Binding a lysine-rich protein poses a problem of mixed chemistry. At the site considered here, nonpolar side chains lie among charged ones across strands and loops, so a partner must cover hydrophobic surface without leaving nearby charges stranded. The target is the large ribosomal subunit protein uL24c of Pyropia yezoensis, and the binder is a nanobody.

Target sequence: MKGPSKTTKNNTKIKLKKGDLVQVISGSDKTKTGEIIAIIYKTNKVIVKGINLKVKHKKPQQEGETGEIIKFEAPIHTSNVMLFSEQNNIASRSSVIINDKGQKIRKLKKTGELIK

Starting nanobody: QVQLVESGGGLVQAGGSLRLSCAASGSISFILVMGWYRQAPGKQRELVAVITASGSTQYADSVEGRSTISSDNAKNTVYLQLSSLKPEDTAVYYCNALDYDDDNDDALHDYWGQGTQVTVSS

Predicted starting complex, target first:
Amino acid sequence: MKGPSKTTKNNTKIKLKKGDLVQVISGSDKTKTGEIIAIIYKTNKVIVKGINLKVKHKKPQQEGETGEIIKFEAPIHTSNVMLFSEQNNIASRSSVIINDKGQKIRKLKKTGELIK
Amino acid sequence: QVQLVESGGGLVQAGGSLRLSCAASGSISFILVMGWYRQAPGKQRELVAVITASGSTQYADSVEGRSTISSDNAKNTVYLQLSSLKPEDTAVYYCNALDYDDDNDDALHDYWGQGTQVTVSS
């Protein structure tokens, strides 16, 4: 961490959590959906299963080597994804509400669904 | 600087099993891929198994069906369980990790362990 003053102190920049289902809203993976598997808070990026796949070749530093191809997810910025309602098949922003038990719960603005 | 420390190697009878582990430490940004490679004397280093941050796995054909790779992402540790060991599995096993460096133009860095010897006797 870097915690510069400009990053500002509020946690509203990252409303996404590990396990959330999101839809990619821009770029080459636009419309694809996936589950968030990690959040990189320093730069507001997420790793989403099946999204932003890159390849790693085995580094053939010796002649005659055959490279193997390993696919893995690389981080993407949170601005490129949005929470996705599988039930209603639509991406939606959310707001935070407090339930009767004092717990913070997220509510999808387009569907009214509550998610933890 | 990331350091990878392997453990679990040694001498095992054919038909036996062993469990390798590898812990990553140091200046880790975010490990996207961890796994195991092996190199037998006089041969090229070959992939054995890898696991990604998303939990996707890939195995070499030579160990598929008798190996399991798993990870504890909270500890940046990867495990490889090998069973039904054969003399052909004798090799130095190397841990590998691909780290994503968010601060350095999204660079990807490979790190390698020093290796642990596995010897399977017949």

All structures and binding changes reported here are computational predictions, not experimental observations. Residues are numbered sequentially along each chain, without an antibody numbering scheme. Each trial makes one mutation in the template, the best design up to that point, and is judged against it.

## Trial 1: L98→R

What L98→R produces in the prediction is essentially unaltered binding. The CDR3 leucine rests on the target's F72, whereas arginine forms a salt bridge with the target's E68. The pose shifts: binder V33 and Y37 gain contacts with target I70 and E68, respectively, while binder N96 and D110 release target K56. Gains and losses appear to cancel, and the template is unchanged.

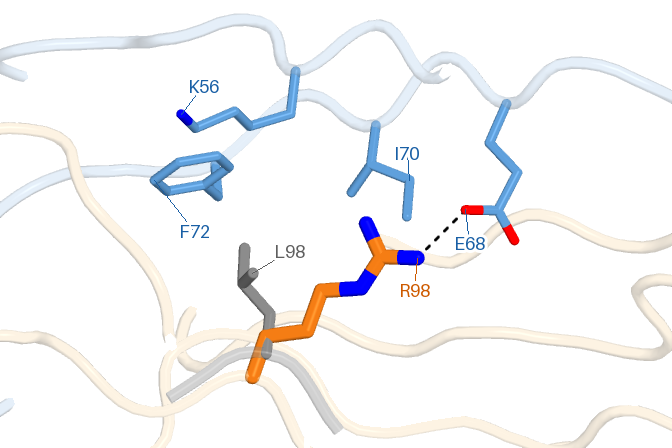
L98→R near target K56, E68, I70 and F72, with the old side chain gray, the new one orange and target residues blue. In every panel, a dashed line is a polar contact in that particular model; the text counts only contacts that most of the models share.

## Trial 2: F30→L

The predicted affinity for F30→L is severely compromised. In CDR1, the phenylalanine lies against the target's A38, I40 and I47, and the mutant yields no reliable complex. Leucine is also hydrophobic, but probably lacks the breadth to cover this patch. F30 stays.

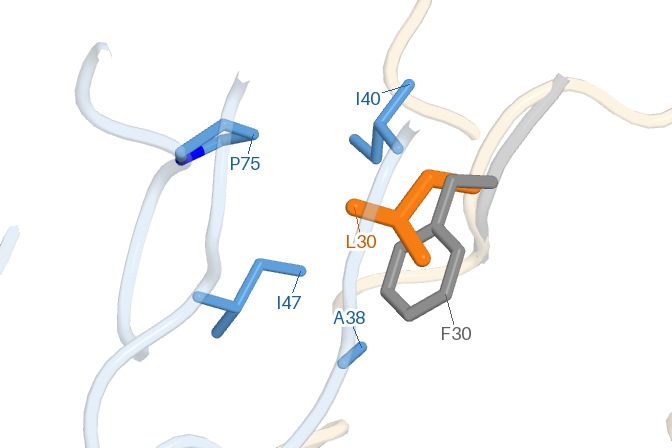
F30→L, laid onto the template's pose, beside target A38, I40, I47 and P75.

## Trial 3: L32→D

The L32→D mutant looks like a large step backward in modelled binding. This CDR1 leucine sits against the target's F72 and P75; with aspartate, no dependable pose emerges. A carboxylate would likely pay heavily to shed its water against such nonpolar neighbours, and the mutation is discarded.

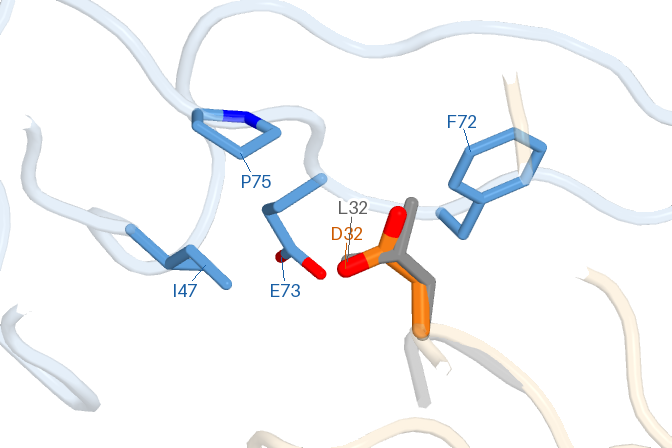
L32→D, laid onto the template's pose, near target I47, F72, E73 and P75.

## Trial 4: Q58→K

Q58→K produces much weaker predicted binding. The CDR2 glutamine only grazes the target's E68, I69 and I70, yet the lysine mutant cannot be placed with confidence. Such marginal contacts do not explain so large a loss. Glutamine is retained.

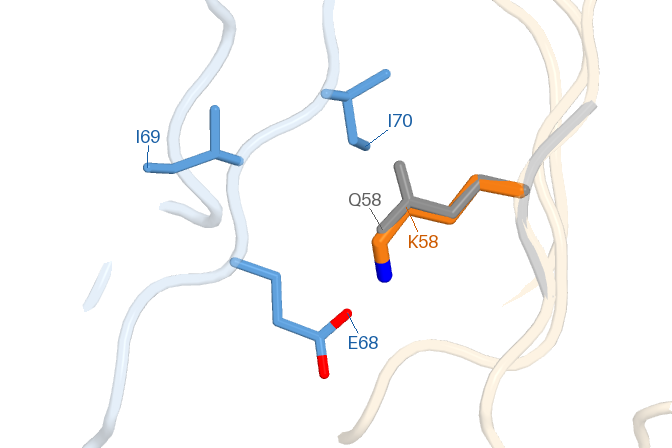
Q58→K, laid onto the template's pose, beside target E68, I69 and I70.

## Trial 5: L108→I

For L108→I, computed affinity is sharply reduced. The CDR3 leucine leans on the target's F72, and its isomer gives no trustworthy binding mode. Isoleucine branches closer to the backbone, which may alter how the loop meets the ring. The template keeps leucine.

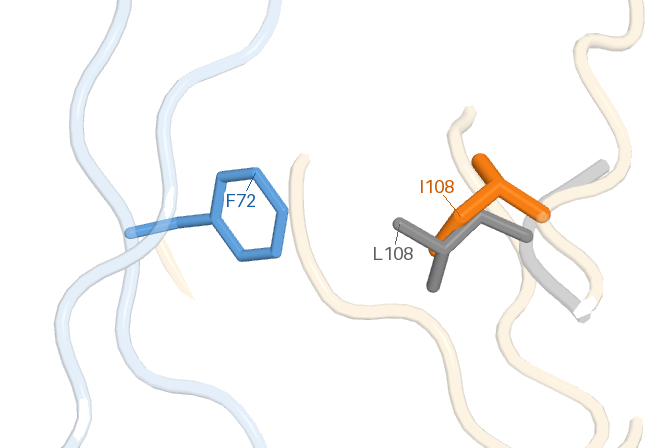
L108→I, laid onto the template's pose, next to target F72.

## Trial 6: S56→R

The S56→R mutant looks like an improvement in predicted binding. The CDR2 serine has no persistent contact, while arginine reaches far enough to brush the target's L53, K71 and E73. A positive charge near E73 may help, although these light contacts leave the cause uncertain. This mutant becomes the template.

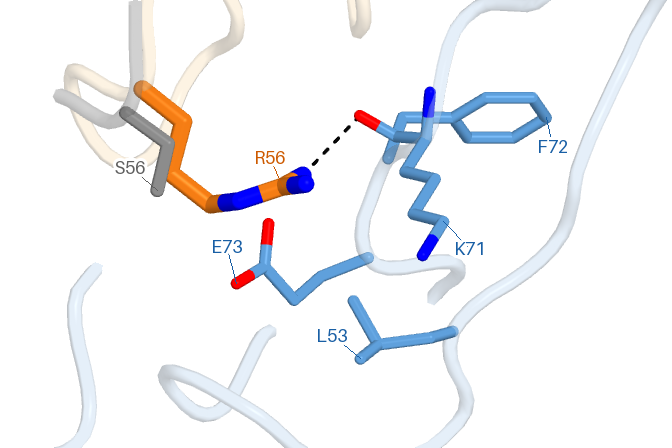
S56→R among target L53, K71, F72 and E73.

## Trial 7: L32→F

What L32→F produces in the model is far weaker binding. Phenylalanine at this CDR1 position keeps the target's F72 and P75 and adds I47, E73 and A74, but binder L98 loses its hold on F72. The larger ring may crowd a space suited to leucine. Considered with the aspartate mutant, this suggests that both size and polarity matter, and L32 stays.

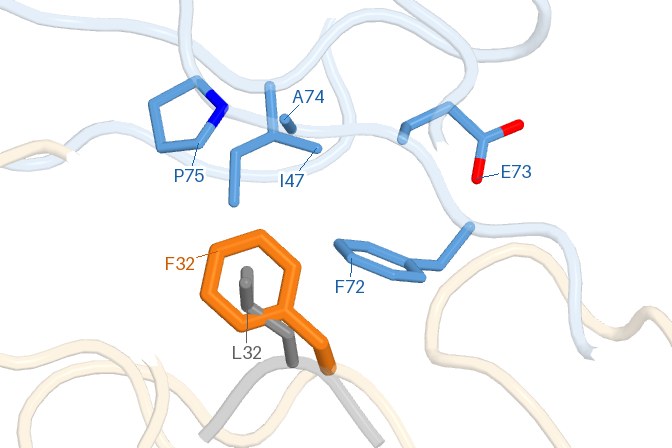
L32→F against target I47, F72, E73, A74 and P75.

## Trial 8: S54→M

Predicted affinity for S54→M is compromised. The CDR2 serine forms a hydrogen bond with the target's E73; methionine instead lies along target I37, K49 and E73. The added packing apparently fails to repay the loss of a polar partner for the carboxylate, so serine is kept.

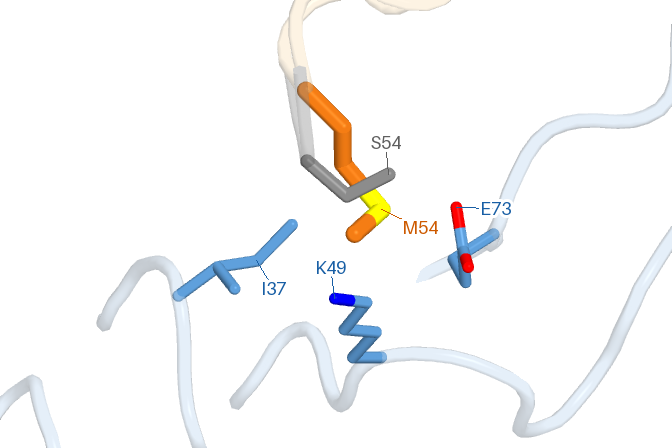
S54→M beside target I37, K49 and E73.

## Trial 9: L98→I

The L98→I mutant is predicted to be a major setback. Leucine's contact from CDR3 to the target's F72 gives way to a complex with no well-defined pose. Since arginine is tolerated here, hydrophobicity alone cannot be the requirement. Branching near the backbone may be the difficulty, and leucine remains.

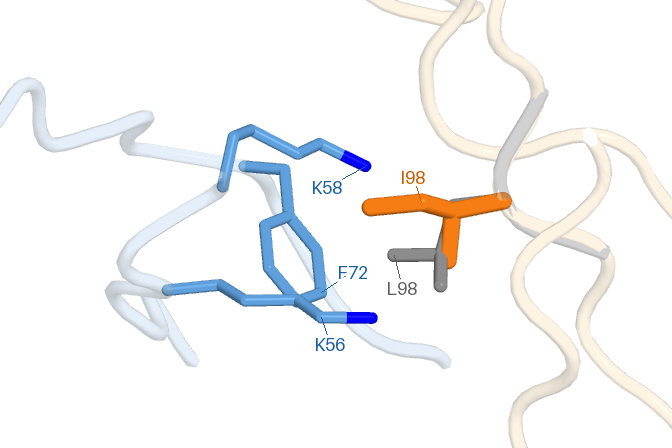
L98→I, laid onto the template's pose, near target K56, K58 and F72.

## Trial 10: D105→S

D105→S leaves predicted binding about the same. Neither aspartate nor serine at this CDR3 position maintains contact with the target. This particular negative charge therefore seems dispensable, but its removal brings no clear benefit and is not adopted.

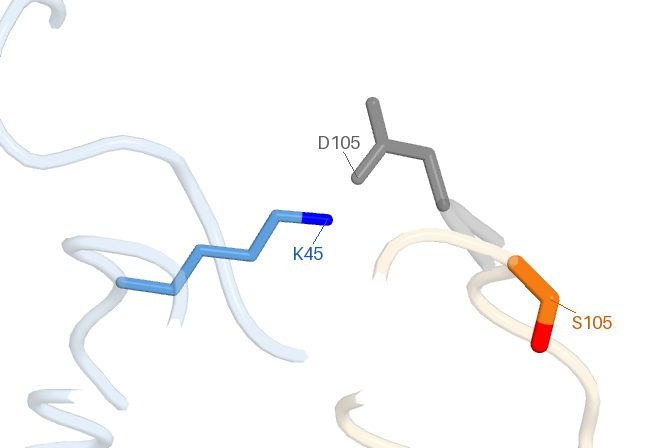
D105→S in the vicinity of target K45.

## Trial 11: R56→Q

The computed affinity for R56→Q is lower. Arginine's light contacts from CDR2 with the target's L53, K71 and E73 are replaced by a hydrogen bond to E73. Arginine thus outperforms both neutral residues tried here, which suggests that its charge or reach is worth more than that bond. R56 is retained.

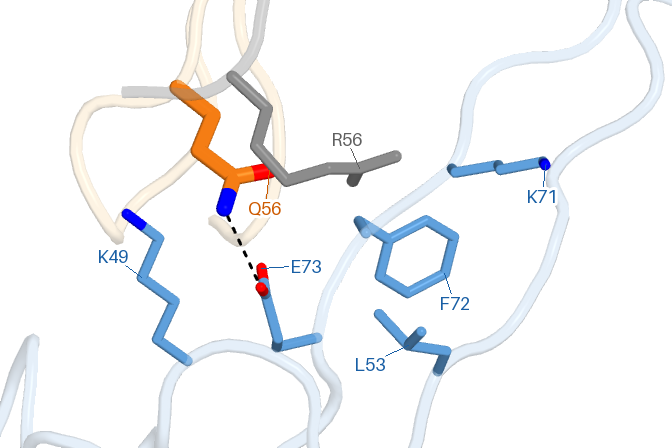
R56→Q near target K49, L53, K71, F72 and E73.

## Trial 12: I28→D

The I28→D mutant looks like a large advance in modelled binding. Neither side chain at this CDR1 position makes lasting contact with the target, although binder Q58 now settles against target I70. The contacts do little to explain the gain; long-range attraction to the basic target or a change in loop conformation is possible. The mutant becomes the template, carrying R56 with it.

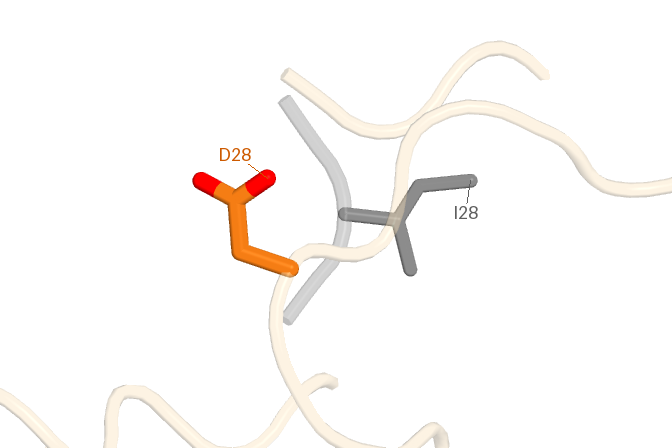
I28→D, with no target residue close enough to be drawn.

## Trial 13: D105→P

What D105→P produces is much weaker predicted binding. Proline skims the target's K45, where the CDR3 aspartate had no stable contact, and the pose moves. Binder V33, L47 and L98 gain contacts with target I70, E68 and K56, respectively, while binder L32, V50 and T52 lose target P75, I69 and I70. Because serine was tolerated, proline's backbone constraint is a likelier cause than the missing charge. Aspartate stays.

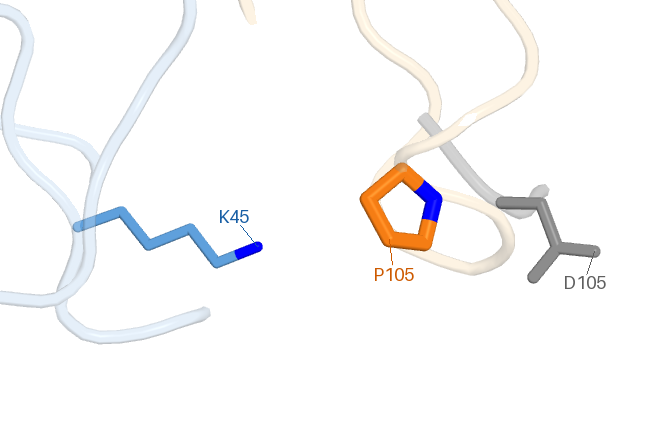
D105→P near target K45.

## Trial 14: Y100→V

For Y100→V, predicted affinity is strongly compromised. The CDR3 tyrosine covers the target's I40 and P75 and forms a hydrogen bond with K45; valine retains only P75. Binder V50 and Q58 also lose target I69 and I70, and binder D102 loses its hydrogen bond to target T43. Tyrosine appears to supply both reach and a polar tip, and it is kept.

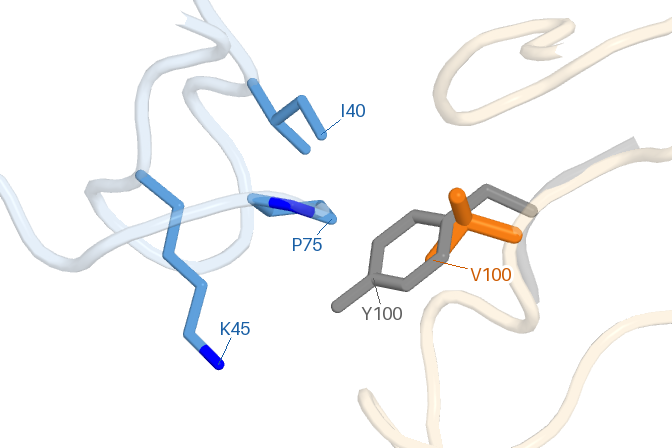
Y100→V beside target I40, K45 and P75.

## Trial 15: Q58→K

On the present template, the Q58→K mutant looks neutral for predicted binding. The CDR2 glutamine now rests on the target's I70, and lysine exchanges this for a hydrogen bond to the backbone of target I69. The contrast with trial 4 suggests that tolerance depends on the rest of the binder, which has since acquired R56 and D28. The template is unchanged.

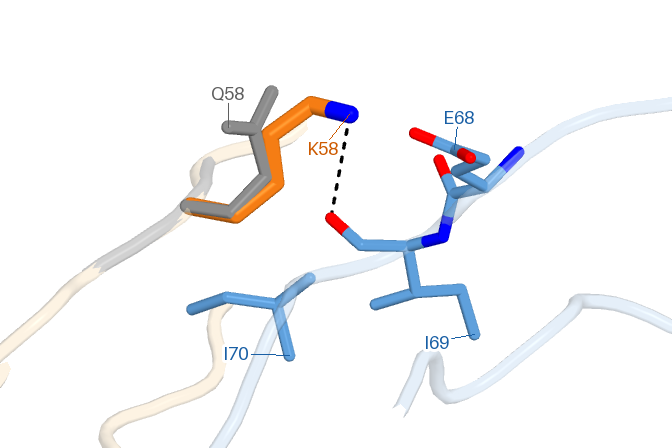
Q58→K, with the earlier binder laid onto the new pose, beside target E68, I69 and I70.

## Trial 16: D106→Y

D106→Y produces weaker binding in the prediction. The CDR3 aspartate forms a salt bridge with the target's K45, whereas tyrosine makes only glancing contact with target K54. Binder Q58 also leaves target I70. The ring seems to offer little in return for the lost charge pair, so D106 is retained.

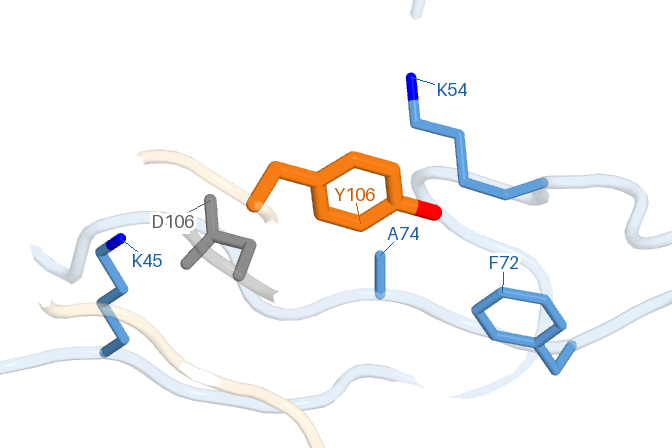
D106→Y near target K45, K54, F72 and A74.

## Trial 17: L108→I

Computed affinity for L108→I is again reduced, though less severely than in trial 5. Isoleucine preserves the CDR3 contact with the target's F72, but the pose changes. Binder V50 loses target I69, and binder T52 and R56 lose target I70. New contacts from binder V33, L47 and Q58 to target I70, E68 and the I69 backbone apparently do not compensate. Side-chain shape seems to matter in both backgrounds, and leucine stays.

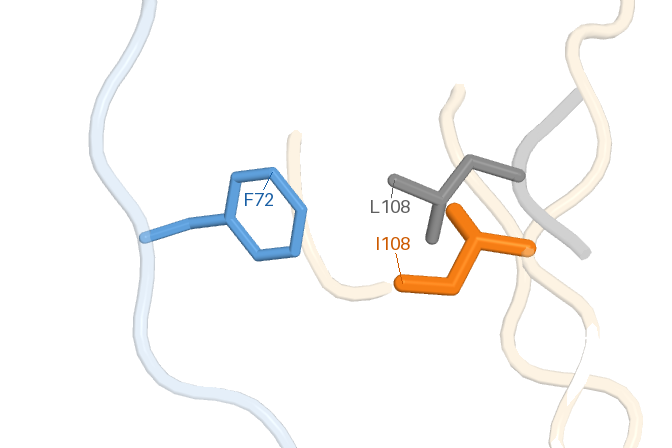
L108→I next to target F72.

## Trial 18: D102→A

The D102→A mutant looks about level with the template in predicted binding. The CDR3 aspartate lies against the target's T43, forms a hydrogen bond with it and pairs with target K45; alanine merely brushes target K42 and T43. These interactions may add little because water competes for them and binder D106 also serves K45. The mutation is not carried forward.

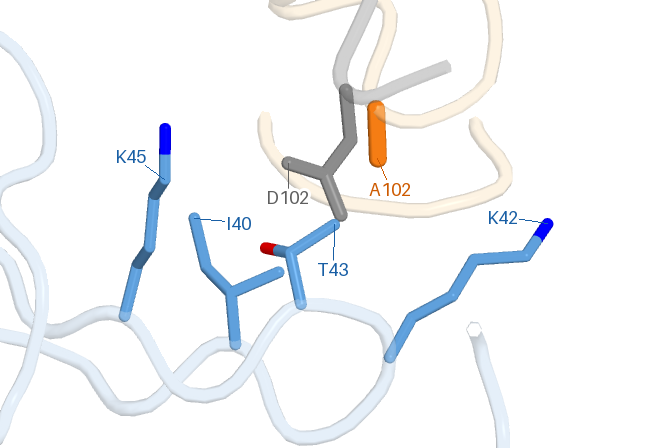
D102→A near target I40, K42, T43 and K45.

## The resulting design

The best design overall carries I28→D/S56→R. It is predicted to bind far better than the starting nanobody, with a confidently modelled interface in which binder R56 rests on target I70 and forms a salt bridge with target E73.

Final sequence: QVQLVESGGGLVQAGGSLRLSCAASGSDSFILVMGWYRQAPGKQRELVAVITASGRTQYADSVEGRSTISSDNAKNTVYLQLSSLKPEDTAVYYCNALDYDDDNDDALHDYWGQGTQVTVSS

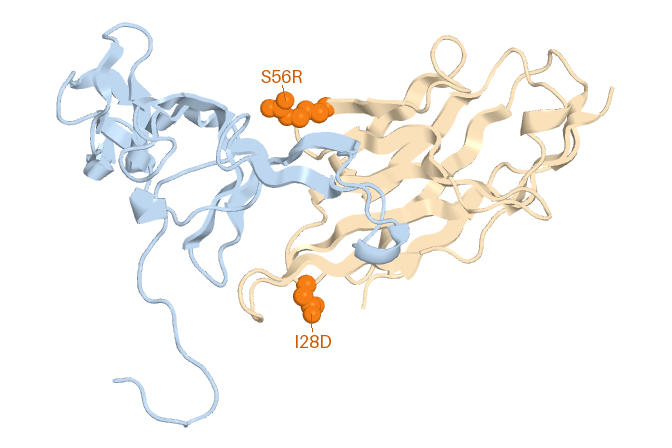
The final complex, with the target pale blue, the binder pale orange and the side chains that differ from the start as orange spheres.

The predictions favor closely fitted hydrophobic side chains at the centre of this site. The target's A38, I40 and I47 are best met by the aromatic binder F30, and its I40, P75 and K45 by the ring and hydroxyl of binder Y100. Around target F72, binder positions 32, 98 and 108 suit leucine, although 98 also accepts arginine in a shifted pose. Binder V33 and T52 add to this packing, and binder V50, T52 and Q58 cover the target's I69–I70 stretch.

At the margins, the predictions favor complementary polarity: serine at binder 54 and arginine at 56 for target E73, and aspartate at 106 for target K45. Aspartate is also preferred to isoleucine at binder 28, without direct contact. Binder D103 and D110 pair with target K42 and K56 but are untested, while the charges at 102 and 105 appear individually dispensable. The changes to avoid are smaller side chains at binder 30 and 100, a carboxylate or bulky ring at 32, isoleucine at 98 or 108, proline at 105, and replacement of the polar partners at 54 and 106 with larger, less polar groups.